The binder, an antibody Fv, covered a largely helical surface of the bacteriocin immunity protein from Leuconostoc holzapfelii, where exposed hydrophobic side chains lay among charged and polar ones. All structures and binding outcomes here are computed predictions, with no affinity measurements behind them.

Target sequence: MKRDENNLLSLLEKLPLNADERVLVDQAIFRLKVKNEAEDKVVRDLRVAFRSLALNQKLSAPGVKFFTQLEKPNFLQDNAMMWSFWLSQIN

Starting design: VH: QVQLQQSGSELVRPGASVKLSCKASGYEIEVGMIHWVKQRPGQGLEWIGTIFGFRGSAYYDEKFKNKATLTVDTSSSTAFMQLSSLTSEDSAVYFCTRTEVFEGGSDALDYWGQGTLVTVSA VL: QAVVTQESALTTSPGETVTLTCRSSTGAVITGNSVNWVQEKPDHFFTGLIGDTSNRLPGVPARFSGSLIGHKAALTITGAQTEDESVYFCALISLTNAVFGGGTKLTVL

The two are predicted to dock like this:
């Protein structure tokens, strides 16, 4: 099992997001899955994109919760169990 | 160099359908959105809808959701718009334009196609 | 559904500063709205000028600037030139939606 990529991709696929948030996350999925870009680079860019949505008041309630996780310095070091727990809290 | 090249003019009869194309070059069509815009003579721009190249998911203005169908073929780097049940009100120039989100999320309509004239005539 | 309103026409002279405005039917254009400015030149030649309210796109002359003024979006042309005679559209956009204004015809005499 591809430990880090599978865990992050699974989280991104399952997020219950609005249309704008989904486009940004799906671009991140394309970069991870198709372009094989490094997770830390993709997550940094995704954080910037979600910060822009936050400033423009375009985040959904689940989007706010996801952005809160993105802002944590340890986001990529969380394991699959932690992310599954977060998904259960925002659905 | 980014370019959006649209298909040629269409002369069609009422009740018919037409499929317009927008070929993207100079970037990967998967990474952004292709928007479609209508301009009738003496009128401003009307946004029809947009399509995400990676997923093929389409989003429409309410006025056009039963008129326009957006698709994308990533293997040919081409977006399409089909207009159905044509009437004289569909006579217009139709443009494609893009937004590309690579880093930090951008909604700039930076490059535009040259437009396709559709004339609906009895 | 928002309606975006622009001046229908403005006249200026070479070397003058002119400001075009863009407002929403919902009252205010604020930081939460992403504003694009687009120029239409003759023969339906469209090009982007400003994205994300104030970001000048590559290749756009420095005399063009975008801003928010009094809850409206503004396009300012500092030192207008005769080739700036065009129709200018603003749009309130997101990744999955857009609403265009009616366009402002700028005449430079």
């Amino acid at each position: 099992m591809k430990r880090d990529e599978n865990n992050l991709l699974s989280l991104l696929e399952k997020l219950p997001l609005n249309a704008d948030e989904r486009v940004l996350v799906d671009q991140a999925i394309f970069r991870l899955k198709v372009k094989n870009e490094a997770e830390d680079k993709v997550v940094r860019d995704l954080r910037v994109a979600f910060r822009s949505l936050a400033l423009n008041q375009k985040l959904s309630a689940p989007g706010v919760k996801f952005f809160t996780q993105l802002e944590k310095p340890n986001f990529l070091q969380d394991n699959a169990m932690m992310w599954s727990f977060w998904l259960s809290q925002i659905n | 160099q980014v370019q959006l090249q649209q298909s040629g003019s269409e002369l069609v009869r009422p009740g018919a359908s037409v499929k317009l194309s927008c070929k993207a070059s100079g970037y990967e069509i998967e990474v952004g959105m292709i928007h479609w815009v209508k301009q009738r003579p003496g009128q401003g721009l009307e946004w029809i809808g947009t399509i995400f190249g990676f997923r093929g998911s389409a989003y429409y203005d309410e006025k056009f959701k039963n008129k326009a169908t957006l698709t994308v073929d990533t293997s040919s780097s081409t977006a399409f718009m089909q207009l159905s049940s044509l009437t004289s009100e569909d006579s217009a120039v139709y443009f494609c334009t893009r937004t590309e989100v690579f880093e930090g999320g951008s909604d700039a309509l930076d490059y535009w196609g040259q437009g396709t004239l559709v004339t609906v005539s009895a | 559904q928002a309606v975006v309103t622009q001046e229908s026409a403005l006249t200026t002279s070479p070397g003058e500063t002119v400001t075009l405005t863009c407002r929403s039917s919902t009252g205010a254009v604020i930081t939460g709205n992403s504003v694009n400015w687009v120029q239409e030149k003759p023969d339906h030649f469209f090009t982007g000028l400003i994205g994300d309210t104030s970001n000048r796109l590559p290749g756009v002359p420095a005399r063009f600037s975008g801003s928010l003024i009094g809850h409206k979006a503004a396009l300012t042309i500092t030192g207008a030139q005769t080739e700036d005679e065009s129709v200018y559209f603003c749009a309130l956009i997101s990744l999955t939606n857009a609403v265009f204004g009616g366009g402002t015809k700028l005449t430079v005499l």

Residues are numbered sequentially along each chain, not by an antibody numbering scheme. The starting design served as the first running best.

## Mutant 1

Heavy-chain D107Y changed a residue with no steady target contact, and light-chain T96S trimmed one that touched target A19 and hydrogen-bonded to D20. The pair was predicted to be harmful and was dropped. No reliable pose emerged to explain why.

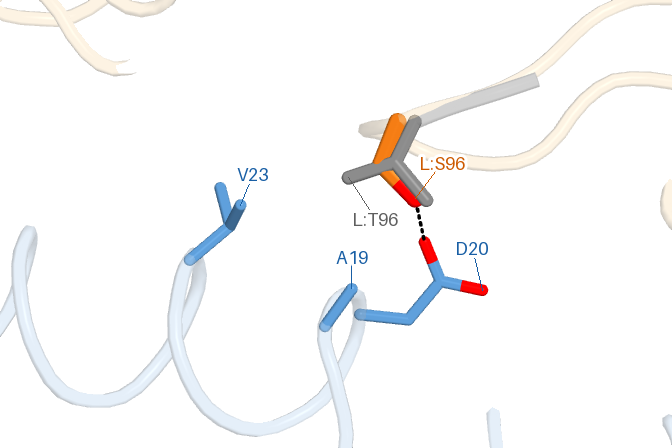
Light-chain T96S is shown with the old side chain in gray, the new one in orange and target A19, D20 and V23 in blue. In every panel, a dashed line is a polar contact in that particular model; the text goes by what most predictions agree on, which may be fewer bonds.

## Mutant 2

Heavy-chain V101F enlarged a CDR-H3 residue that rested against target Q27. The modelled interaction got weaker, so the starting design stayed. The mutant could not be placed confidently; perhaps the surrounding loops, as they stood, did not accommodate the ring.

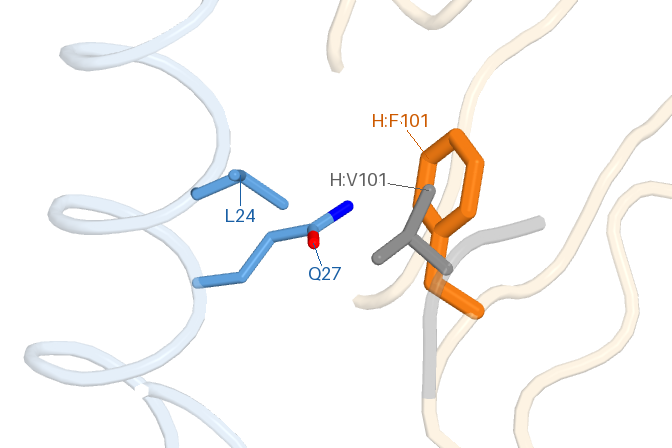
Heavy-chain V101F is shown beside target L24 and Q27.

## Mutant 3

Heavy-chain R55A removed an arginine that formed salt bridges with target E13 and D26, while light-chain D52E altered a residue without steady contact. The modelled interface deteriorated sharply, and neither edit was kept. The pose was uncertain, but losing a positive charge between two target acids was a plausible cause.

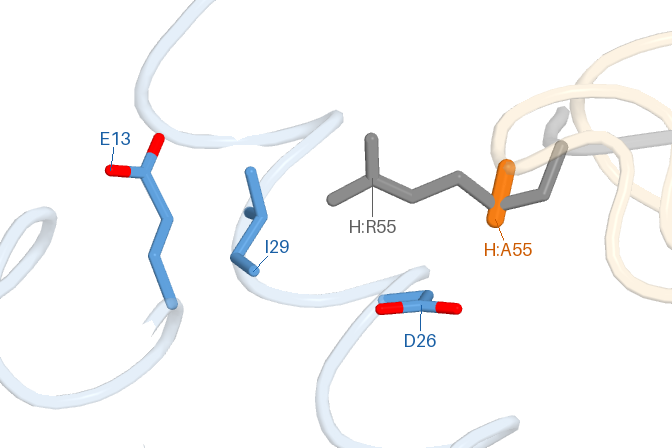
Heavy-chain R55A is shown with target E13, D26 and I29.

## Mutant 4

Heavy-chain R55M replaced the same arginine, alongside heavy-chain V31S, whose valine touched target F30 and made a backbone hydrogen bond to Q27. Predicted to be very harmful, the pair was discarded. No dependable pose resulted. Methionine is long but uncharged, which again suggested a need for charge, although V31S may have contributed.

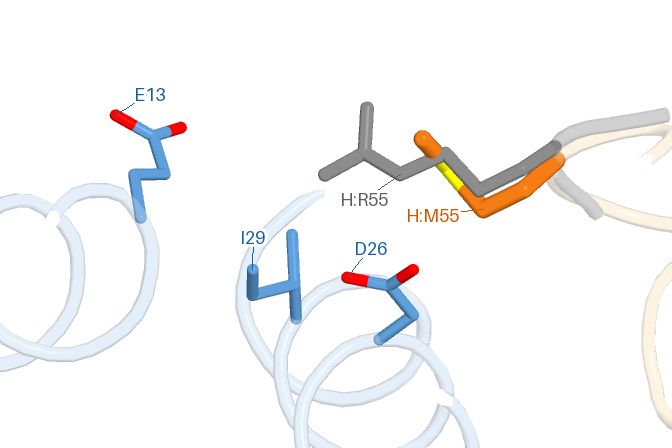
Heavy-chain R55M appears near target E13, D26 and I29.

## Mutant 5

Heavy-chain V101F, at the valine touching target Q27, was combined with light-chain L95P, at a leucine lying against target D20, V23 and L24. The modelled interface improved, and this became the running best.

The proline kept the leucine's contacts, heavy-chain F101 and F102 both reached target L24, and light-chain N33 gained a hydrogen bond to target N56. Only the proline separated this design from mutant 2, so it may have shaped CDR-L3 to suit the larger CDR-H3 side chain.

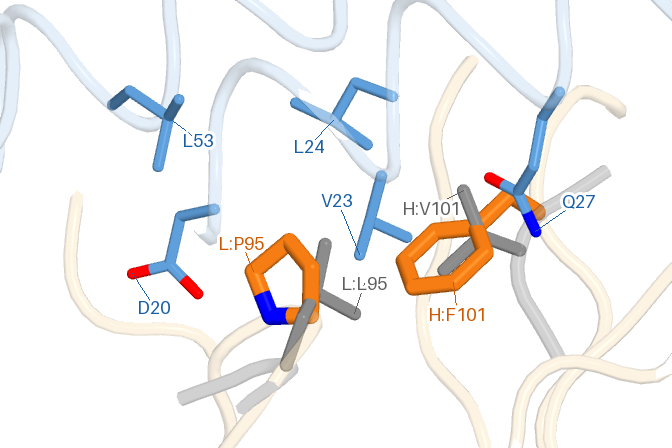
Light-chain L95P and heavy-chain V101F are shown with target D20, V23, L24 and Q27.

## Mutant 6

Heavy-chain F52N removed a ring lying against target D26 and Q27, and light-chain T96Y enlarged the residue at target A19 and D20. The modelled interaction got much weaker, and mutant 5 remained the running best. With no trustworthy pose, lost aromatic packing and crowding near target D20 were both possible explanations.

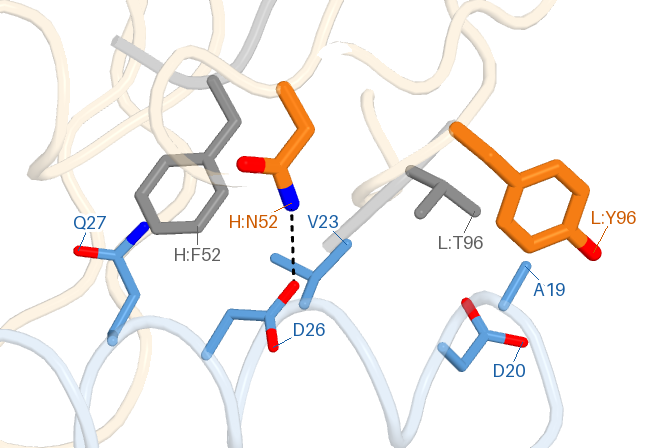
Light-chain T96Y and heavy-chain F52N are shown with target A19, D20, D26 and Q27.

## Mutant 7

Heavy-chain R55S replaced the partner of target E13 and D26, while heavy-chain Y59W enlarged a ring touching target V23. This combination was predicted to be very harmful and was set aside. Its placement was unresolved. The result fitted a need for the arginine, though the bulkier tryptophan could have shared the blame.

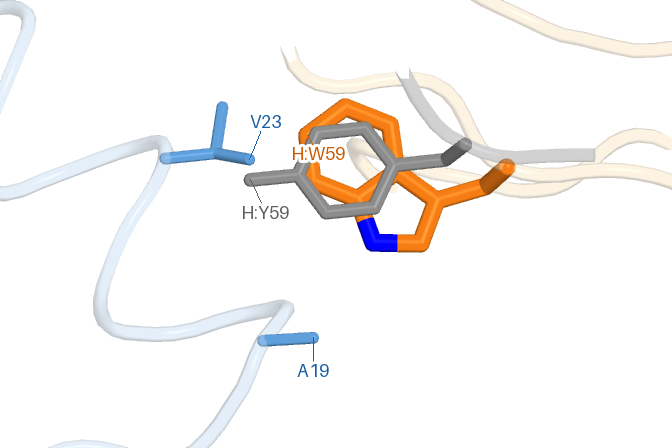
Heavy-chain Y59W appears beside target A19 and V23.

## Mutant 8

Heavy-chain G105N changed a glycine without steady contact, and light-chain T96I replaced the threonine hydrogen-bonded to target D20. The modelled interface deteriorated greatly, so both were dropped. No clear pose was obtained. Isoleucine has no hydroxyl to offer an aspartate, a likely cost, but losing the flexible glycine may also have mattered.

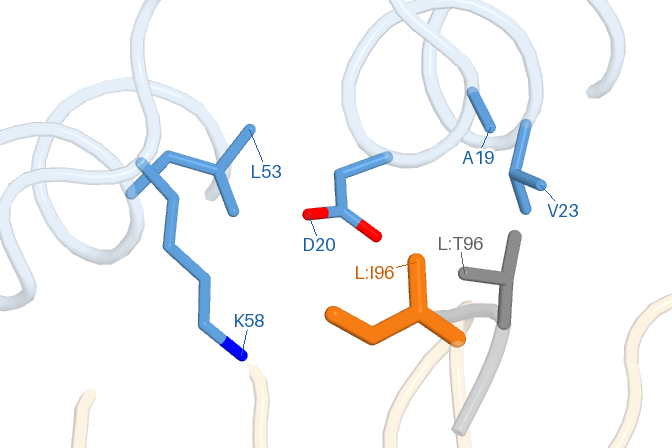
Light-chain T96I is shown with target A19, D20 and V23.

## Mutant 9

Heavy-chain F52Y added a hydroxyl to the ring on target D26 and Q27, and heavy-chain Y59F removed one from the ring on target V23. The modelled interaction weakened, leaving the running best unchanged.

Heavy-chain Y52 touched target V23 and Q27, and heavy-chain F59 touched target A19 and V23. Elsewhere, heavy-chain F102 left target L24 and light-chain S94 lost its hydrogen bond to target D20, suggesting that these conservative edits shifted the whole fit.

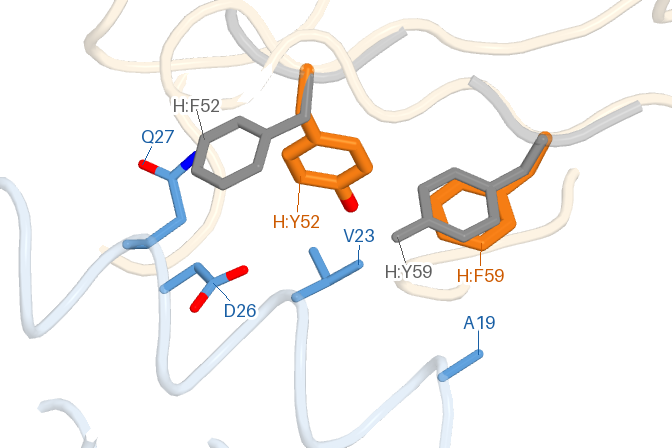
Heavy-chain F52Y and Y59F are shown with target A19, V23, D26 and Q27.

## Mutant 10

Heavy-chain R55N replaced the arginine bridging target E13 and D26, and light-chain I30V shortened a residue that only grazed target L55. A much weaker modelled interaction ruled the pair out. Although no pose was reliable, a neutral amide seemed no better a substitute for arginine than alanine, methionine or serine.

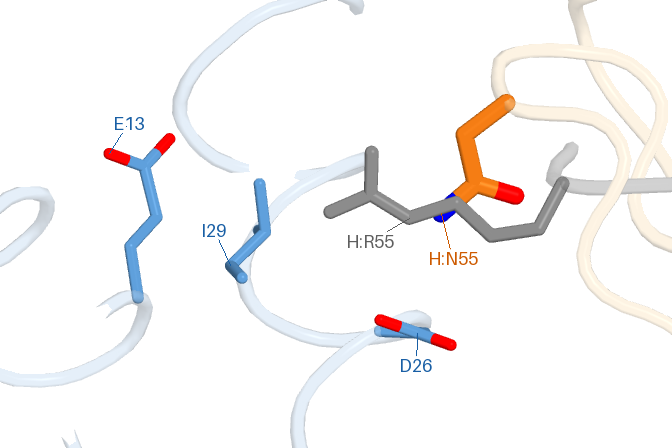
Heavy-chain R55N appears with target E13, D26 and I29.

## Mutant 11

Heavy-chain F54L and F102I exchanged rings for branched side chains. The first ring had touched target D26, I29 and F30; the second had touched target L24, Q27, R31, D45 and L46, with a backbone hydrogen bond to R31. The edits were predicted to be very harmful and were not kept. The complex could not be modelled confidently, but smaller side chains probably covered one or both patches less well.

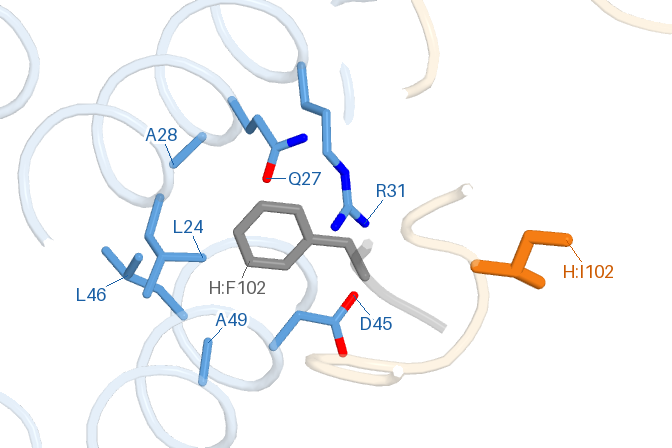
Heavy-chain F102I is laid onto the earlier design's pose, with target L24, Q27, R31, D45 and L46.

## Mutant 12

Heavy-chain E103D shortened an acid without steady contact, and light-chain G32Q replaced a glycine whose backbone hydrogen-bonded to target S52. The modelled interface deteriorated, and the running best stood.

Heavy-chain D103 sat near the likewise negative target D45, light-chain Q32 merely brushed target N56, and heavy-chain F102 lost target L24. Either repulsion or the lost backbone bond could have been responsible.

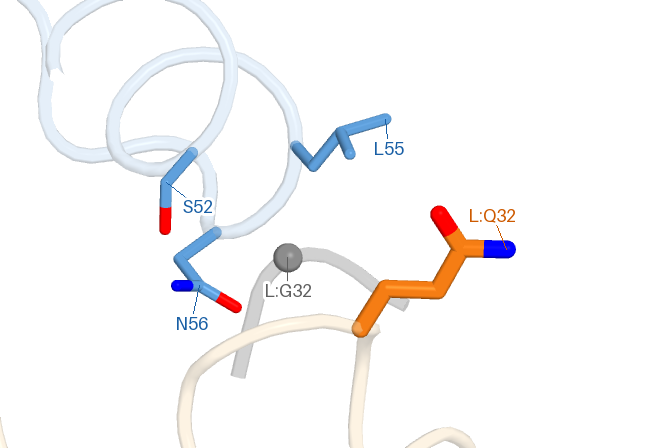
Light-chain G32Q is shown with target S52, L55 and N56.

## Mutant 13

Heavy-chain F101M replaced the ring touching target L24. The edit was predicted to be harmful and was dropped. Methionine lay against target Q27, and heavy-chain G104 gained a backbone hydrogen bond to target D45, but heavy-chain F102 lost its packing against target Q27, D45 and L46. The ring at position 101 may therefore have helped to seat its neighbour.

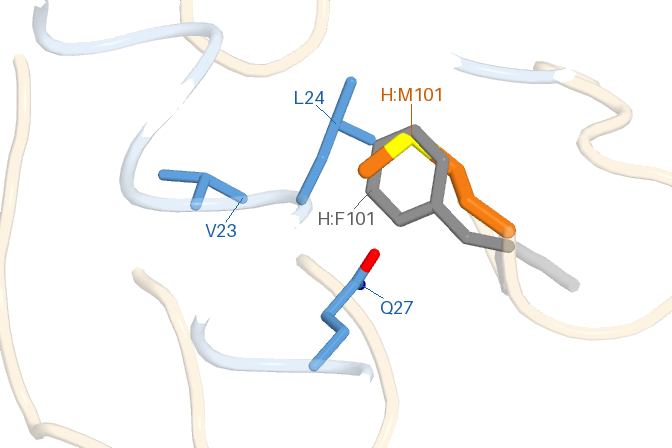
Heavy-chain F101M appears beside target V23, L24 and Q27.

## Mutant 14

Light-chain T96S, now alone, removed a methyl group from the residue touching target A19 and hydrogen-bonding to D20. The modelled interaction got stronger, making this the running best.

Serine preserved those contacts and also packed against target D20, although heavy-chain V31 lost its bond to target Q27 and heavy-chain F101 left target L24. A smaller hydroxyl-bearing residue apparently fitted more closely here, consistent with the poor outcomes of the tyrosine and isoleucine mutants. Mutant 1 had carried the same edit with a different background and a second change, so the benefit seemed to depend on context.

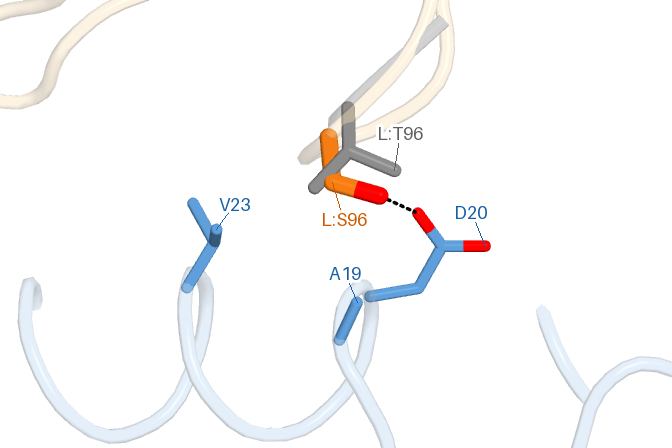
Light-chain T96S is shown with target A19, D20 and V23.

## Mutant 15

Heavy-chain E100P and D107Y replaced two CDR-H3 acids, neither in steady contact with the target. Together they were predicted to be helpful, and both joined the running best.

Neither new residue made steady contact. However, heavy-chain F101 gained target F30 and R31, and heavy-chain F102 gained target V48, while heavy-chain V31 left target F30. The effect was probably indirect, through loop shape or reduced negative charge, and could not be assigned to either edit.

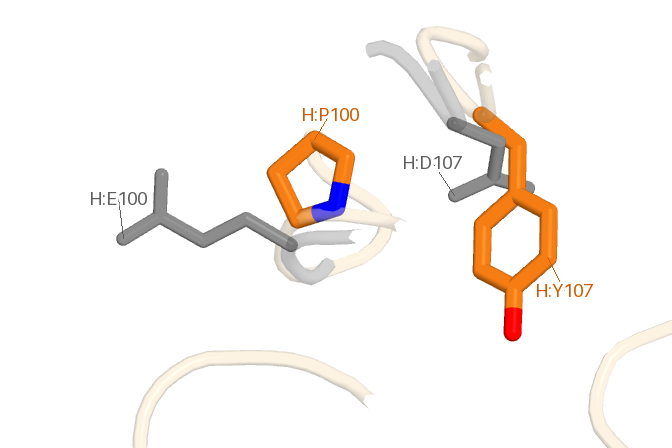
Heavy-chain D107Y and E100P are shown with no target residue close enough to be drawn.

## Mutant 16

Heavy-chain F102Y added a hydroxyl to a residue that touched target L24, V48 and A49 and made a backbone hydrogen bond to Q27. Heavy-chain G105D replaced a glycine just within reach of target V48. The modelled interface deteriorated severely, and both were rejected.

Neither new residue held a steady contact, and heavy-chain E28 lost its salt bridge to target K35, although heavy-chain V31 regained target F30. A hydroxyl or carboxylate is costly to bury against a hydrophobic patch, so either could have displaced the loop.

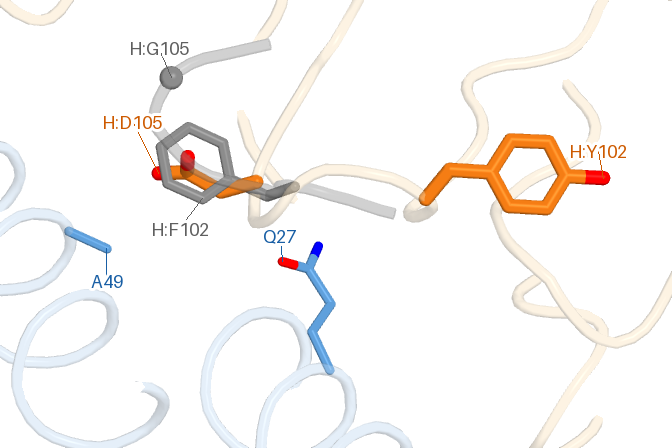
Heavy-chain F102Y and G105D are shown near target Q27 and A49, with the old binder laid onto the new pose.

## Final design

Mutant 15 was the best overall, carrying heavy-chain E100P, V101F and D107Y with light-chain L95P and T96S. Its modelled interaction was much stronger than that of the starting design, and its interface was predicted with moderate confidence.

Final sequence: VH: QVQLQQSGSELVRPGASVKLSCKASGYEIEVGMIHWVKQRPGQGLEWIGTIFGFRGSAYYDEKFKNKATLTVDTSSSTAFMQLSSLTSEDSAVYFCTRTPFFEGGSYALDYWGQGTLVTVSA VL: QAVVTQESALTTSPGETVTLTCRSSTGAVITGNSVNWVQEKPDHFFTGLIGDTSNRLPGVPARFSGSLIGHKAALTITGAQTEDESVYFCALISPSNAVFGGGTKLTVL

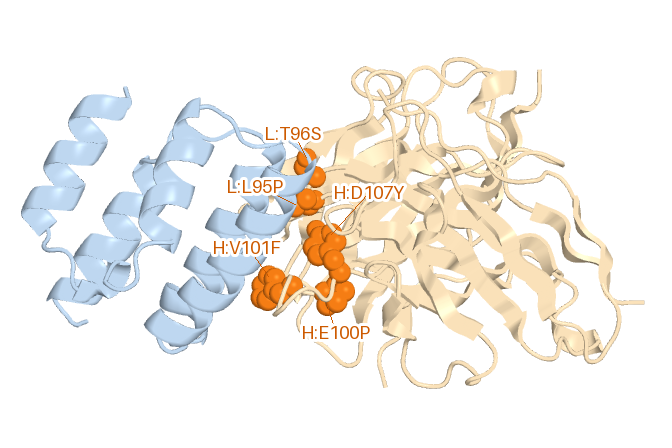
The final complex is shown with the target in pale blue, the binder in pale orange and side chains that differ from the start as orange spheres.

## What the predictions favored

The predictions favored phenylalanines at heavy-chain 101 and 102, covering target L24, Q27, F30, R31, V48 and A49, and at heavy-chain 52 and 54, along the helix from target D26 to V34. They also favored heavy-chain R55 facing target E13, even though it ended near the like-charged target K33. Every mutant lacking this arginine fared far worse, although each carried a second edit.

Around target A19 to L24, the preferred residues were light-chain P95 and a small hydroxyl side chain at light-chain 96, with serine best. Heavy-chain P100 and Y107 helped as a pair without steady contacts of their own.

Judging mostly from paired edits, the changes to avoid were neutralizing heavy-chain R55, shrinking the contacting phenylalanines or adding hydroxyls to them, enlarging light-chain 96, and replacing light-chain G32 or heavy-chain G105. Three retained edits had first appeared in mutants predicted to be harmful, so one unfavorable result did not rule an edit out in another background.